Researcher: The target is the phage portal protein from Enterobacteriaceae: MGKHVEREFRLWADSPNCDASRMCTFGQLQSLVQISALTSGDIFAALPVIKRKGVIYDLCVYLIEGDRVCNPEDRFIPNLYGGVEVGEFSEPVAYWVAKHHPAGTSGFVTRKWERIPAYGSKTGRRNILHVMQDLKGLGNAVAFLSLLL
The starting minibinder is: MSLRELLRKIYRIFMDFIRENIEDYVFEKTGSKELGEEAAREFKGISEKWEEEEVEKALKRLRSR

A model of the two together, with the target as the first chain:
């Protein structure tokens, strides 16, 4: 039983089809999480289900650069810090993720933000994992870069 | 906390998130909570098996920059 699951995982993990962006294998995505958390201060992850022709396993990893989680139009908005909406106790309640469309030579880009609740309403599980180095462990999504070397 | 220990912590945080999503994914595809839990347990075993190698790879990559 364990060998069967490991084989199926390897089929998924060794293909860029495990990446929502179809660029990286799972090992590369995992490495990016570690490196980005340390060098950029944070990184976000979600696991959307994305149906694609000819792909058996449609669970995907979507890594989101920390700078895409930001306030809409870079405005100051109460209780919204670096794209992280916080509640009464500074706990994350939602994340605001910039949607970025590829620009042509004209440079036209439509700037939109999507609000993603931090937790599922029915399960209580995280919709988005925020990986950061936080010296105080405050639980808010404001990343504090710390070089521990 | 050493750099190695920090990388191990980050690895485990990410792998736990993957494990949770695998559990939910298998449950939704099969209708079986037991199969979801079993897949999550097997993934946990795999992630533990790979942990040291992946941490060493990340450590090596950081030290070569």
């Amino acid at each position: 039983m364990g060998k069967h699951v490991e084989r199926e995982f390897r089929l998924w993990a060794d293909s860029p089809n495990c990446d929502a962006s179809r660029m990286c294998t799972f090992g590369q995505l995992q490495s990016l999480v570690q490196i980005s958390a340390l060098t950029s201060g944070d990184i976000f992850a979600a696991l959307p289900v994305i149906k694609r022709k000819g792909v058996i396993y449609d669970l995907c990893v979507y890594l989101i650069e920390g700078d895409r989680v930001c306030n809409p139009e870079d405005r100051f908005i109460p209780n919204l810090y670096g794209g992280v909406e916080v509640g009464e106790f500074s706990e994350p309640v939602a994340y605001w993720v910039a949607k970025h469309h590829p620009a042509g030579t004209s440079g036209f880009v439509t700037r939109k933000w999507e609000r993603i609740p931090a937790y599922g309403s029915k399960t209580g599980r995280r919709n988005i994992l925020h990986v950061m180095q936080d010296l105080k462990g405050l639980g808010n999504a404001v990343a504090f870069l710390s070089l521990l070397l | 906390m050493s750099l190695r220990e920090l990388l191990r912590k980050i690895y485990r945080i990410f792998m736990d998130f993957i494990r949770e999503n695998i559990e939910d994914y298998v449950f939704e595809k099969t209708g079986s909570k037991e199969l979801g839990e079993e897949a999550a347990r097997e993934f946990k075993g795999i992630s533990e098996k790979w942990e040291e190698e992946e941490v060493e790879k990340a450590l090596k990559r950081l030290r070569s920059r």

Modeller: All structures and binding changes described here are computational predictions, not experimental observations.

Researcher: What comes of leucine in place of the binder's Phe14 and arginine in place of its Tyr25? Phe14 touches target Phe26, Gln30, Val33 and Ala45; Tyr25 meets target Val49, Asp58 and Leu59.

Modeller: Predicted affinity increases, making this the current lead. The binder shifts, with Leu14 adding target Leu29 and Val61. Arg25 hydrogen-bonds to target Leu47's backbone and lies against Arg125 despite their like charges. Either change could be responsible.

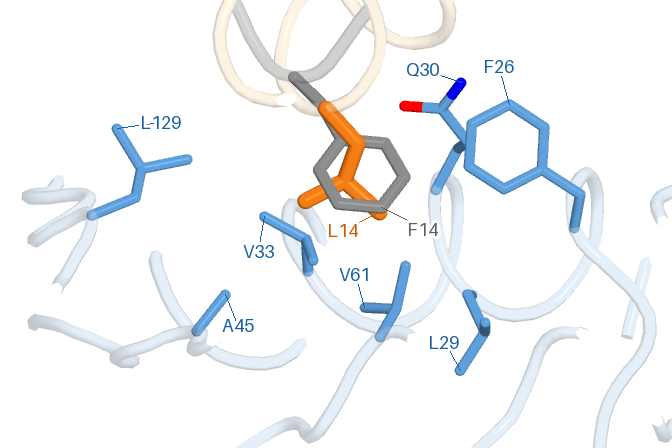
Leucine (orange) in place of Phe14 (gray), with target Phe26, Gln30 and Val33 (blue). Throughout, dashed lines are the polar contacts of just the one model drawn; the description keeps to bonds found in a majority of the models.

Researcher: And methionine in place of Ile13, which grazes target Leu129 and Val131, with alanine in place of Arg25, which contacts target Leu47 and Arg125?

Modeller: Predicted affinity decreases sharply. Met13 reaches target Val131, but Ala25 has no stable partner. Losing arginine's contacts may contribute.

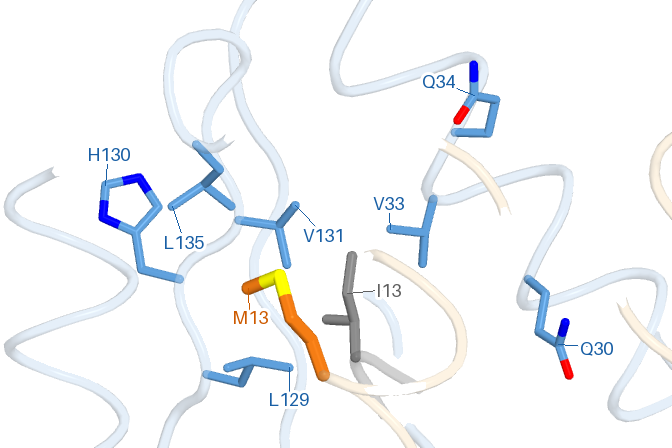
Methionine in place of Ile13, with target Val33, Leu129 and Val131.

Researcher: What about tyrosine in place of Met15, threonine in place of Arg25 and serine in place of Ile46? Met15 touches target Phe26, while Ile46, on the second helix, covers target Val5, Glu6 and Phe9.

Modeller: There is a large decrease in predicted affinity. Tyr15 keeps target Phe26, but Thr25 only brushes Arg125 and Ser46 retains just Phe9. The smaller polar side chains probably bury less surface.

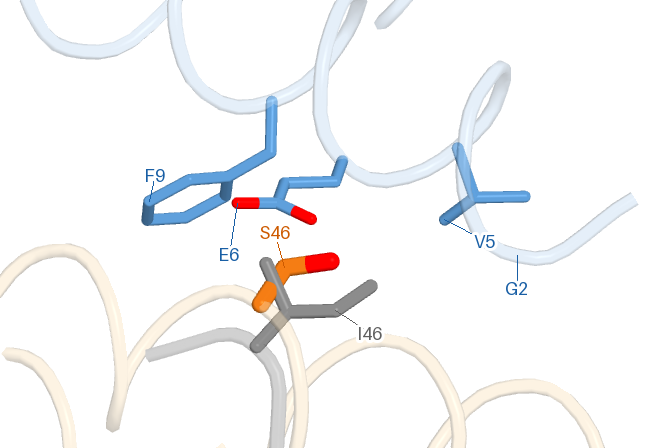
Serine in place of Ile46, with target Val5, Glu6 and Phe9.

Researcher: How about isoleucine in place of Arg25, plus arginine in place of Lys49, which forms a salt bridge with target Glu6?

Modeller: Predicted affinity is essentially unchanged, so the current lead stays. Arg49 preserves the bridge, and Ile25 still touches target Leu47 and Arg125. Reaching those residues may matter more than carrying a charge.

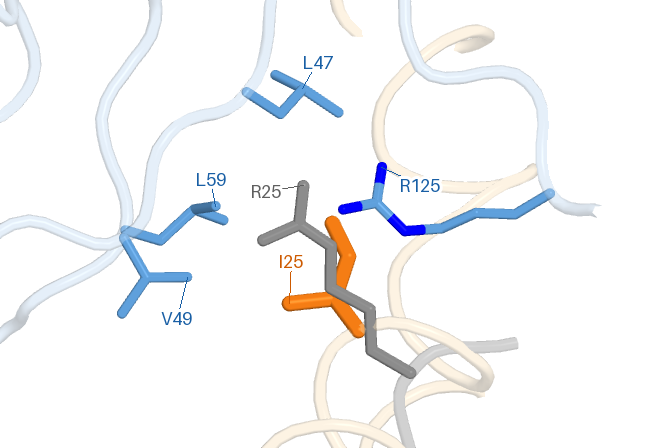
Isoleucine in place of Arg25, with target Leu47 and Arg125.

Researcher: Next is glutamate in place of Phe17, with arginine in place of Phe43. Phe17 lies across target Ala45 to Leu47 and Arg126 to Leu129; Phe43 meets target Phe9.

Modeller: Predicted affinity decreases greatly. The binder docks differently, with Glu17 near the target's like-charged Asp58 and Arg43 hydrogen-bonding to target His4. Charged groups seem poor substitutes for these rings.

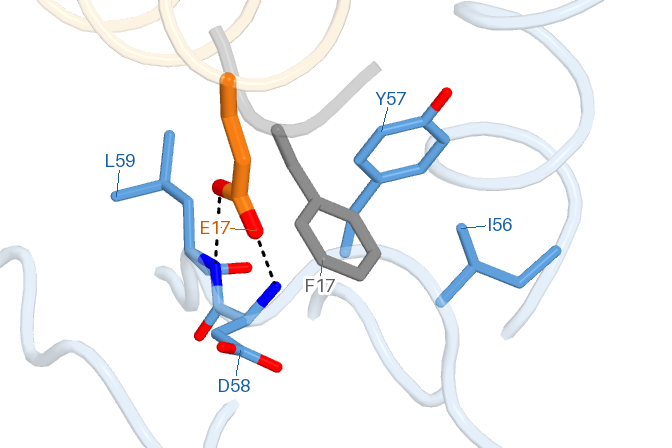
Glutamate in place of Phe17, with the old binder overlaid on the new pose beside target Tyr57, Asp58 and Leu59.

Researcher: What if glutamate in place of Phe17 comes with isoleucine in place of Arg61, which hydrogen-bonds to target Leu148's backbone?

Modeller: Again predicted affinity decreases steeply. In a shifted pose, Glu17 keeps only target Leu47, and Ile61 meets target Gln28 and Ser31. Glutamate probably cannot replace the ring's broad nonpolar surface.

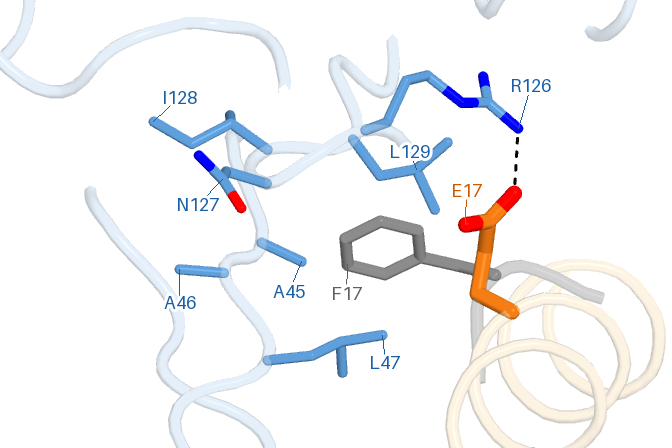
Glutamate in place of Phe17, with target Ala45, Leu47 and Leu129.

Researcher: And valine in place of Phe17, together with alanine in place of Lys49, the partner of target Glu6?

Modeller: Predicted affinity decreases markedly, and no reliable binding arrangement emerges, so contacts cannot explain it. Valine may be too small, though alanine also removes a charge.

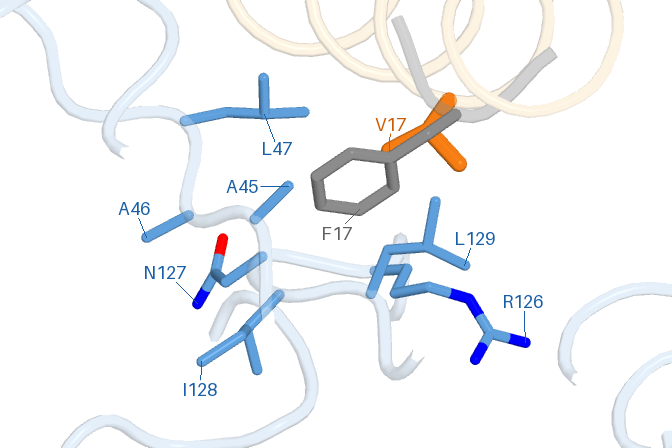
Valine in place of Phe17, with target Ala45, Leu47 and Leu129.

Researcher: Another variant has lysine in place of both Ile18 and Leu62. Ile18 touches target Phe26 and Leu47; Leu62 touches target Phe144, Leu147 and Leu148.

Modeller: The decrease in predicted affinity is large, and the binder cannot be placed with confidence. Burying charges against nonpolar residues is a plausible cost.

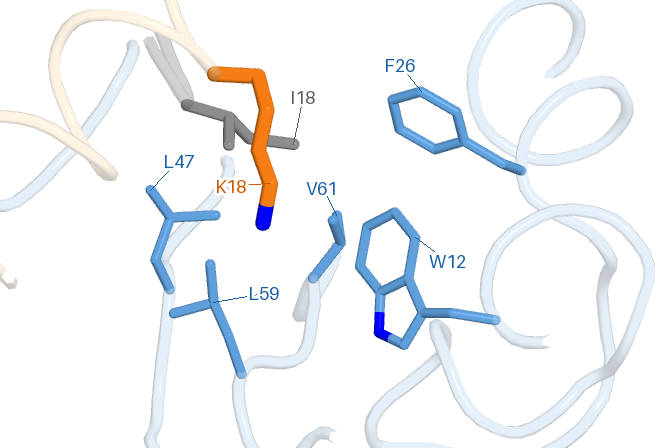
Lysine in place of Ile18, overlaid on the earlier pose with target Phe26 and Leu47.

Researcher: What about lysine in place of Leu6, tyrosine in place of Phe17 and aspartate in place of Asn21? Leu6 contacts target Leu135 and Phe144; Asn21 touches target Leu47 and hydrogen-bonds to Arg126's backbone.

Modeller: Predicted affinity decreases sharply. The binder shifts and Lys6 meets target Gln34. Tyr17 hydrogen-bonds to the target backbone at Arg126 and Asn127, while Asp21 pairs with target Arg125. These polar contacts may not repay the cost of shedding water and losing Leu6's packing.

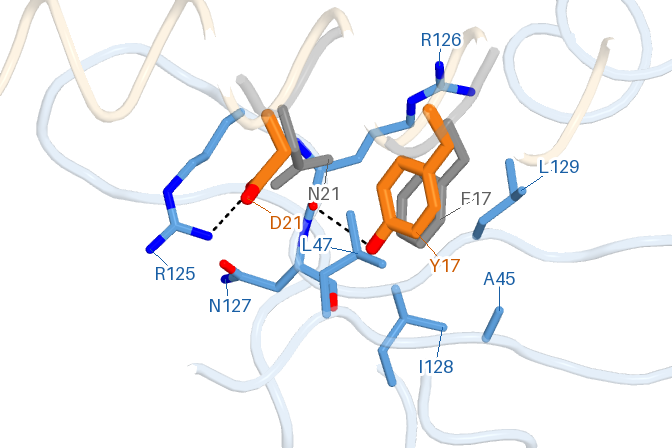
Tyrosine in place of Phe17 and aspartate in place of Asn21, with target Arg125, Arg126 and Asn127.

Researcher: How do isoleucine in place of Asn21 and leucine in place of Arg25 fare? Both original residues hydrogen-bond to the target's backbone.

Modeller: They bring a large decrease in predicted affinity. Ile21 keeps target Leu47 and Leu25 moves to Val49. Since isoleucine is tolerated at binder position 25, the likelier costs are Asn21's lost bond and Leu25 missing target Leu47 and Arg125.

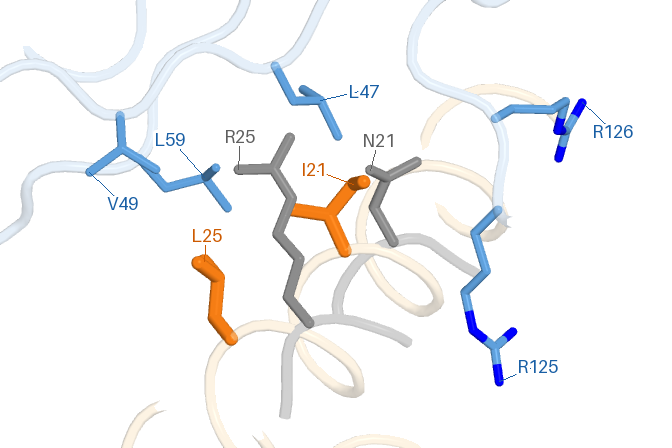
Isoleucine in place of Asn21 and leucine in place of Arg25, with target Leu47, Val49 and Arg125.

Researcher: Then comes phenylalanine in place of Leu6, valine in place of Leu14 and methionine in place of Phe27. The originals touch target Phe144, the patch around Phe26, and Thr123, respectively.

Modeller: Predicted affinity decreases greatly. With the pose shifted, Phe6 finds target Ala37, Leu38 and Leu138, Val14 keeps only Gln30, and Met27 makes no lasting contact. Valine may be too short here, though its effect is not isolated.

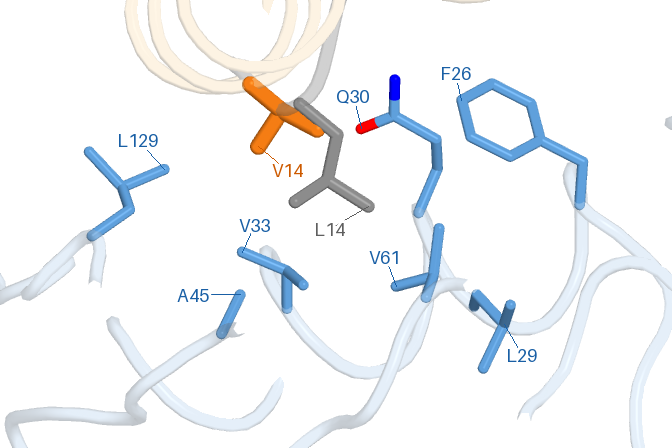
Valine in place of Leu14, with target Phe26, Gln30 and Val33.

Researcher: What of asparagine in place of both Met1 and Trp50, with alanine in place of Ile13? Met1 has no stable partner and Ile13 only glancing ones. Trp50 contacts target Phe9, Ala13, Asp14, Phe26 and Gly27.

Modeller: Predicted affinity decreases. The binder shifts, Asn1 stays free and Ala13 skims target Leu129. Asn50 touches target Phe9 and hydrogen-bonds to Arg10, probably too little to replace tryptophan's large face.

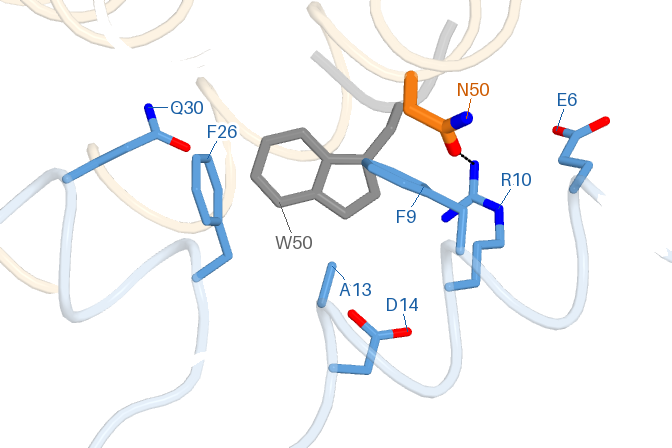
Asparagine in place of Trp50, with target Phe9, Arg10 and Asp14.

Researcher: And glutamine in place of Leu7, tyrosine in place of Glu54 and glycine in place of Ala58? Leu7 grazes target Phe144, Leu145 and Leu148, Glu54 sits near target Asp14, and Ala58 touches Leu148.

Modeller: Predicted affinity increases, and this variant becomes the current lead. In a shifted pose, Gln7 hydrogen-bonds to target Gln30 and Gln34, and Gly58's backbone to Ser31. Tyr54 lies against target Phe9 and Ala13 and hydrogen-bonds to Arg10 and Asp14. Relieved charge repulsion and the new bonds probably help, but no single change can be credited.

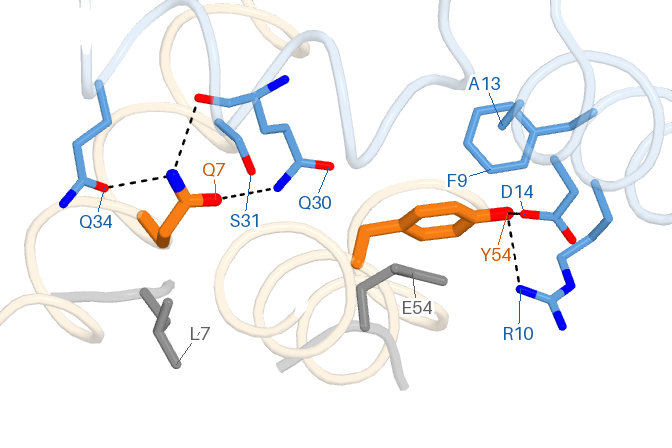
Tyrosine in place of Glu54 and glutamine in place of Leu7, with target Arg10, Asp14, Gln30 and Gln34.

Researcher: What follows from serine in place of Ile18, which touches target Phe26 and Leu47, and phenylalanine in place of Lys49, which pairs with target Glu6?

Modeller: Predicted affinity decreases steeply. Ser18 loses target Phe26 and scarcely reaches Leu47, while Phe49 touches Glu6 without a salt bridge. Both losses could contribute.

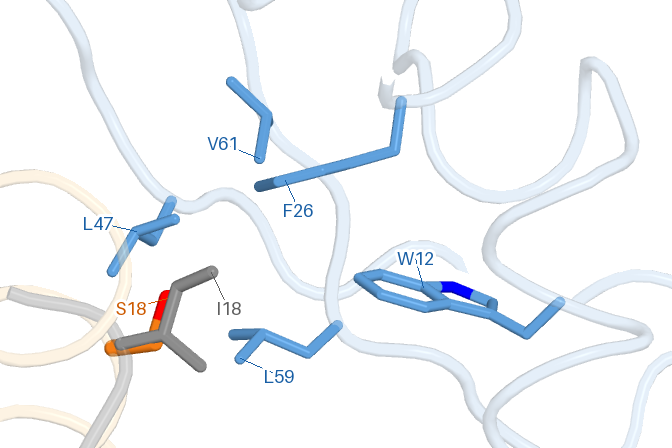
Serine in place of Ile18, with target Phe26, Leu47 and Leu59.

Researcher: How about threonine in place of Ile10 and glutamine in place of Phe27? Ile10 rests against target Gln30, Val33 and Gln34; Phe27 meets target Thr123.

Modeller: There is a decrease in predicted affinity. Thr10 keeps target Gln30 and Val33 but loses Gln34, and Gln27 finds no regular partner. Reduced nonpolar packing is a likely reason.

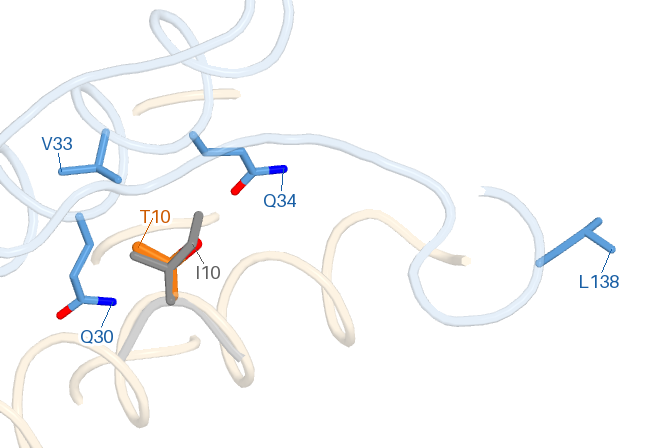
Threonine in place of Ile10, with target Gln30, Val33 and Gln34.

Researcher: And glutamate in place of Gln7, which bonds to target Gln30 and Gln34, with methionine in place of Glu53, which pairs with target Arg10?

Modeller: Predicted affinity decreases. Glu7 still bonds to target Gln30 but loses its backbone and Gln34, perhaps because glutamate lacks glutamine's hydrogen-bond donor. Met53 touches Arg10 but gives up the salt bridge.

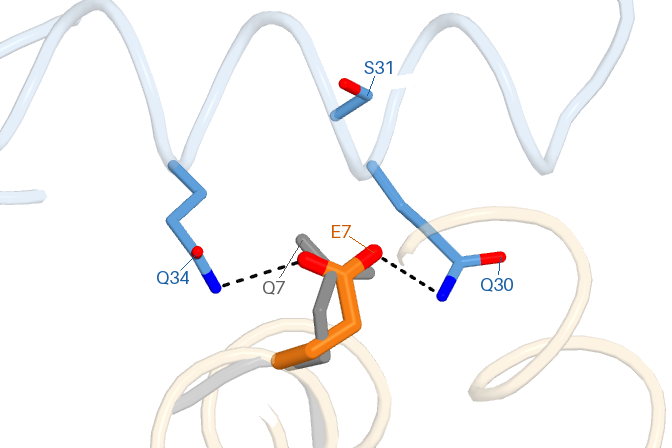
Glutamate in place of Gln7, with target Gln30, Ser31 and Gln34.

Researcher: What about aspartate in place of Leu3 and methionine in place of Asp24? Leu3 brushes target Gln34; Asp24 hydrogen-bonds to target Thr123 and touches Arg125.

Modeller: Predicted affinity increases, so this becomes the current lead. Asp3 hydrogen-bonds to target Gln34, while Met24 lies along Thr123 and Arg125 without the old bond. The gain may come from Asp3's bond, methionine's packing or both.

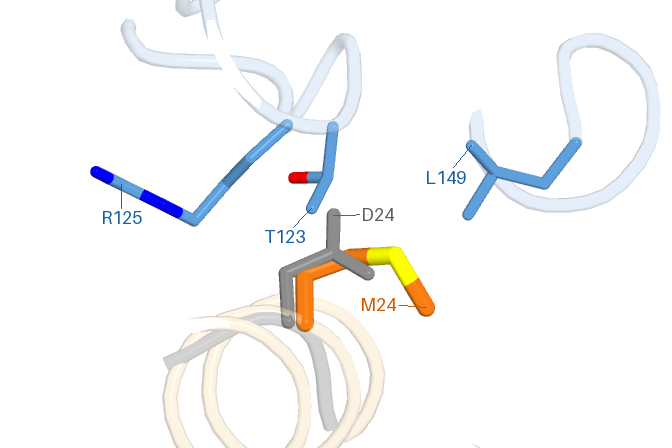
Methionine in place of Asp24, with target Thr123 and Arg125.

Researcher: Which design is best overall?

Modeller: That last variant, whose predicted affinity is far above the start's and whose interface is confidently modelled. It carries forward Asp3, Gln7, Leu14, Met24, Arg25, Tyr54 and Gly58: MSDRELQRKIYRILMDFIRENIEMRVFEKTGSKELGEEAAREFKGISEKWEEEYVEKGLKRLRSR

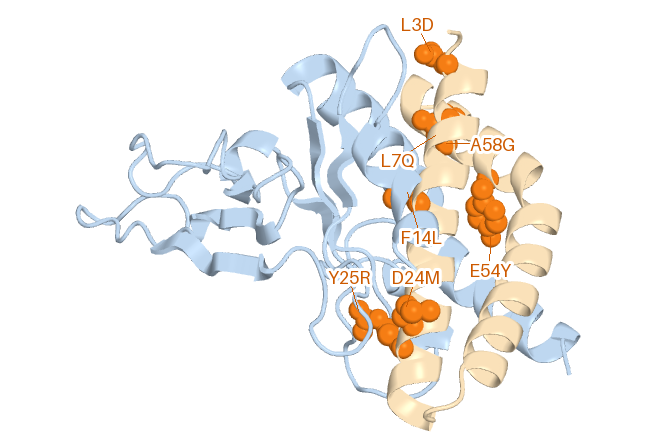
The final complex, with the target pale blue, the binder pale orange and side chains differing from the start as orange spheres.

Researcher: What does this target want from a binder?

Modeller: The predictions favor a nonpolar core on the first helix: phenylalanine at 17 against target Ala45, Leu47 and Leu129, leucine at 14 and isoleucine at 18 against Phe26, and isoleucine at 10 against Val33. Around it, they favor hydrogen-bonding side chains at binder positions 3, 7 and 21, facing target Gln34, Gln30 and Arg126's backbone, and side chains at 24 and 25 that reach target Thr123, Arg125 and Leu47.

On the second helix, they favor bulky Ile46, Trp50 and Tyr54 around target Phe9, with a positive charge at 49 for target Glu6 and a negative one at 53 for Arg10. They argue against charged or small residues at binder positions 17 and 18, small polar ones at 46 and 50, and an acid at 54. Because every variant combines changes, these individual preferences remain inferences.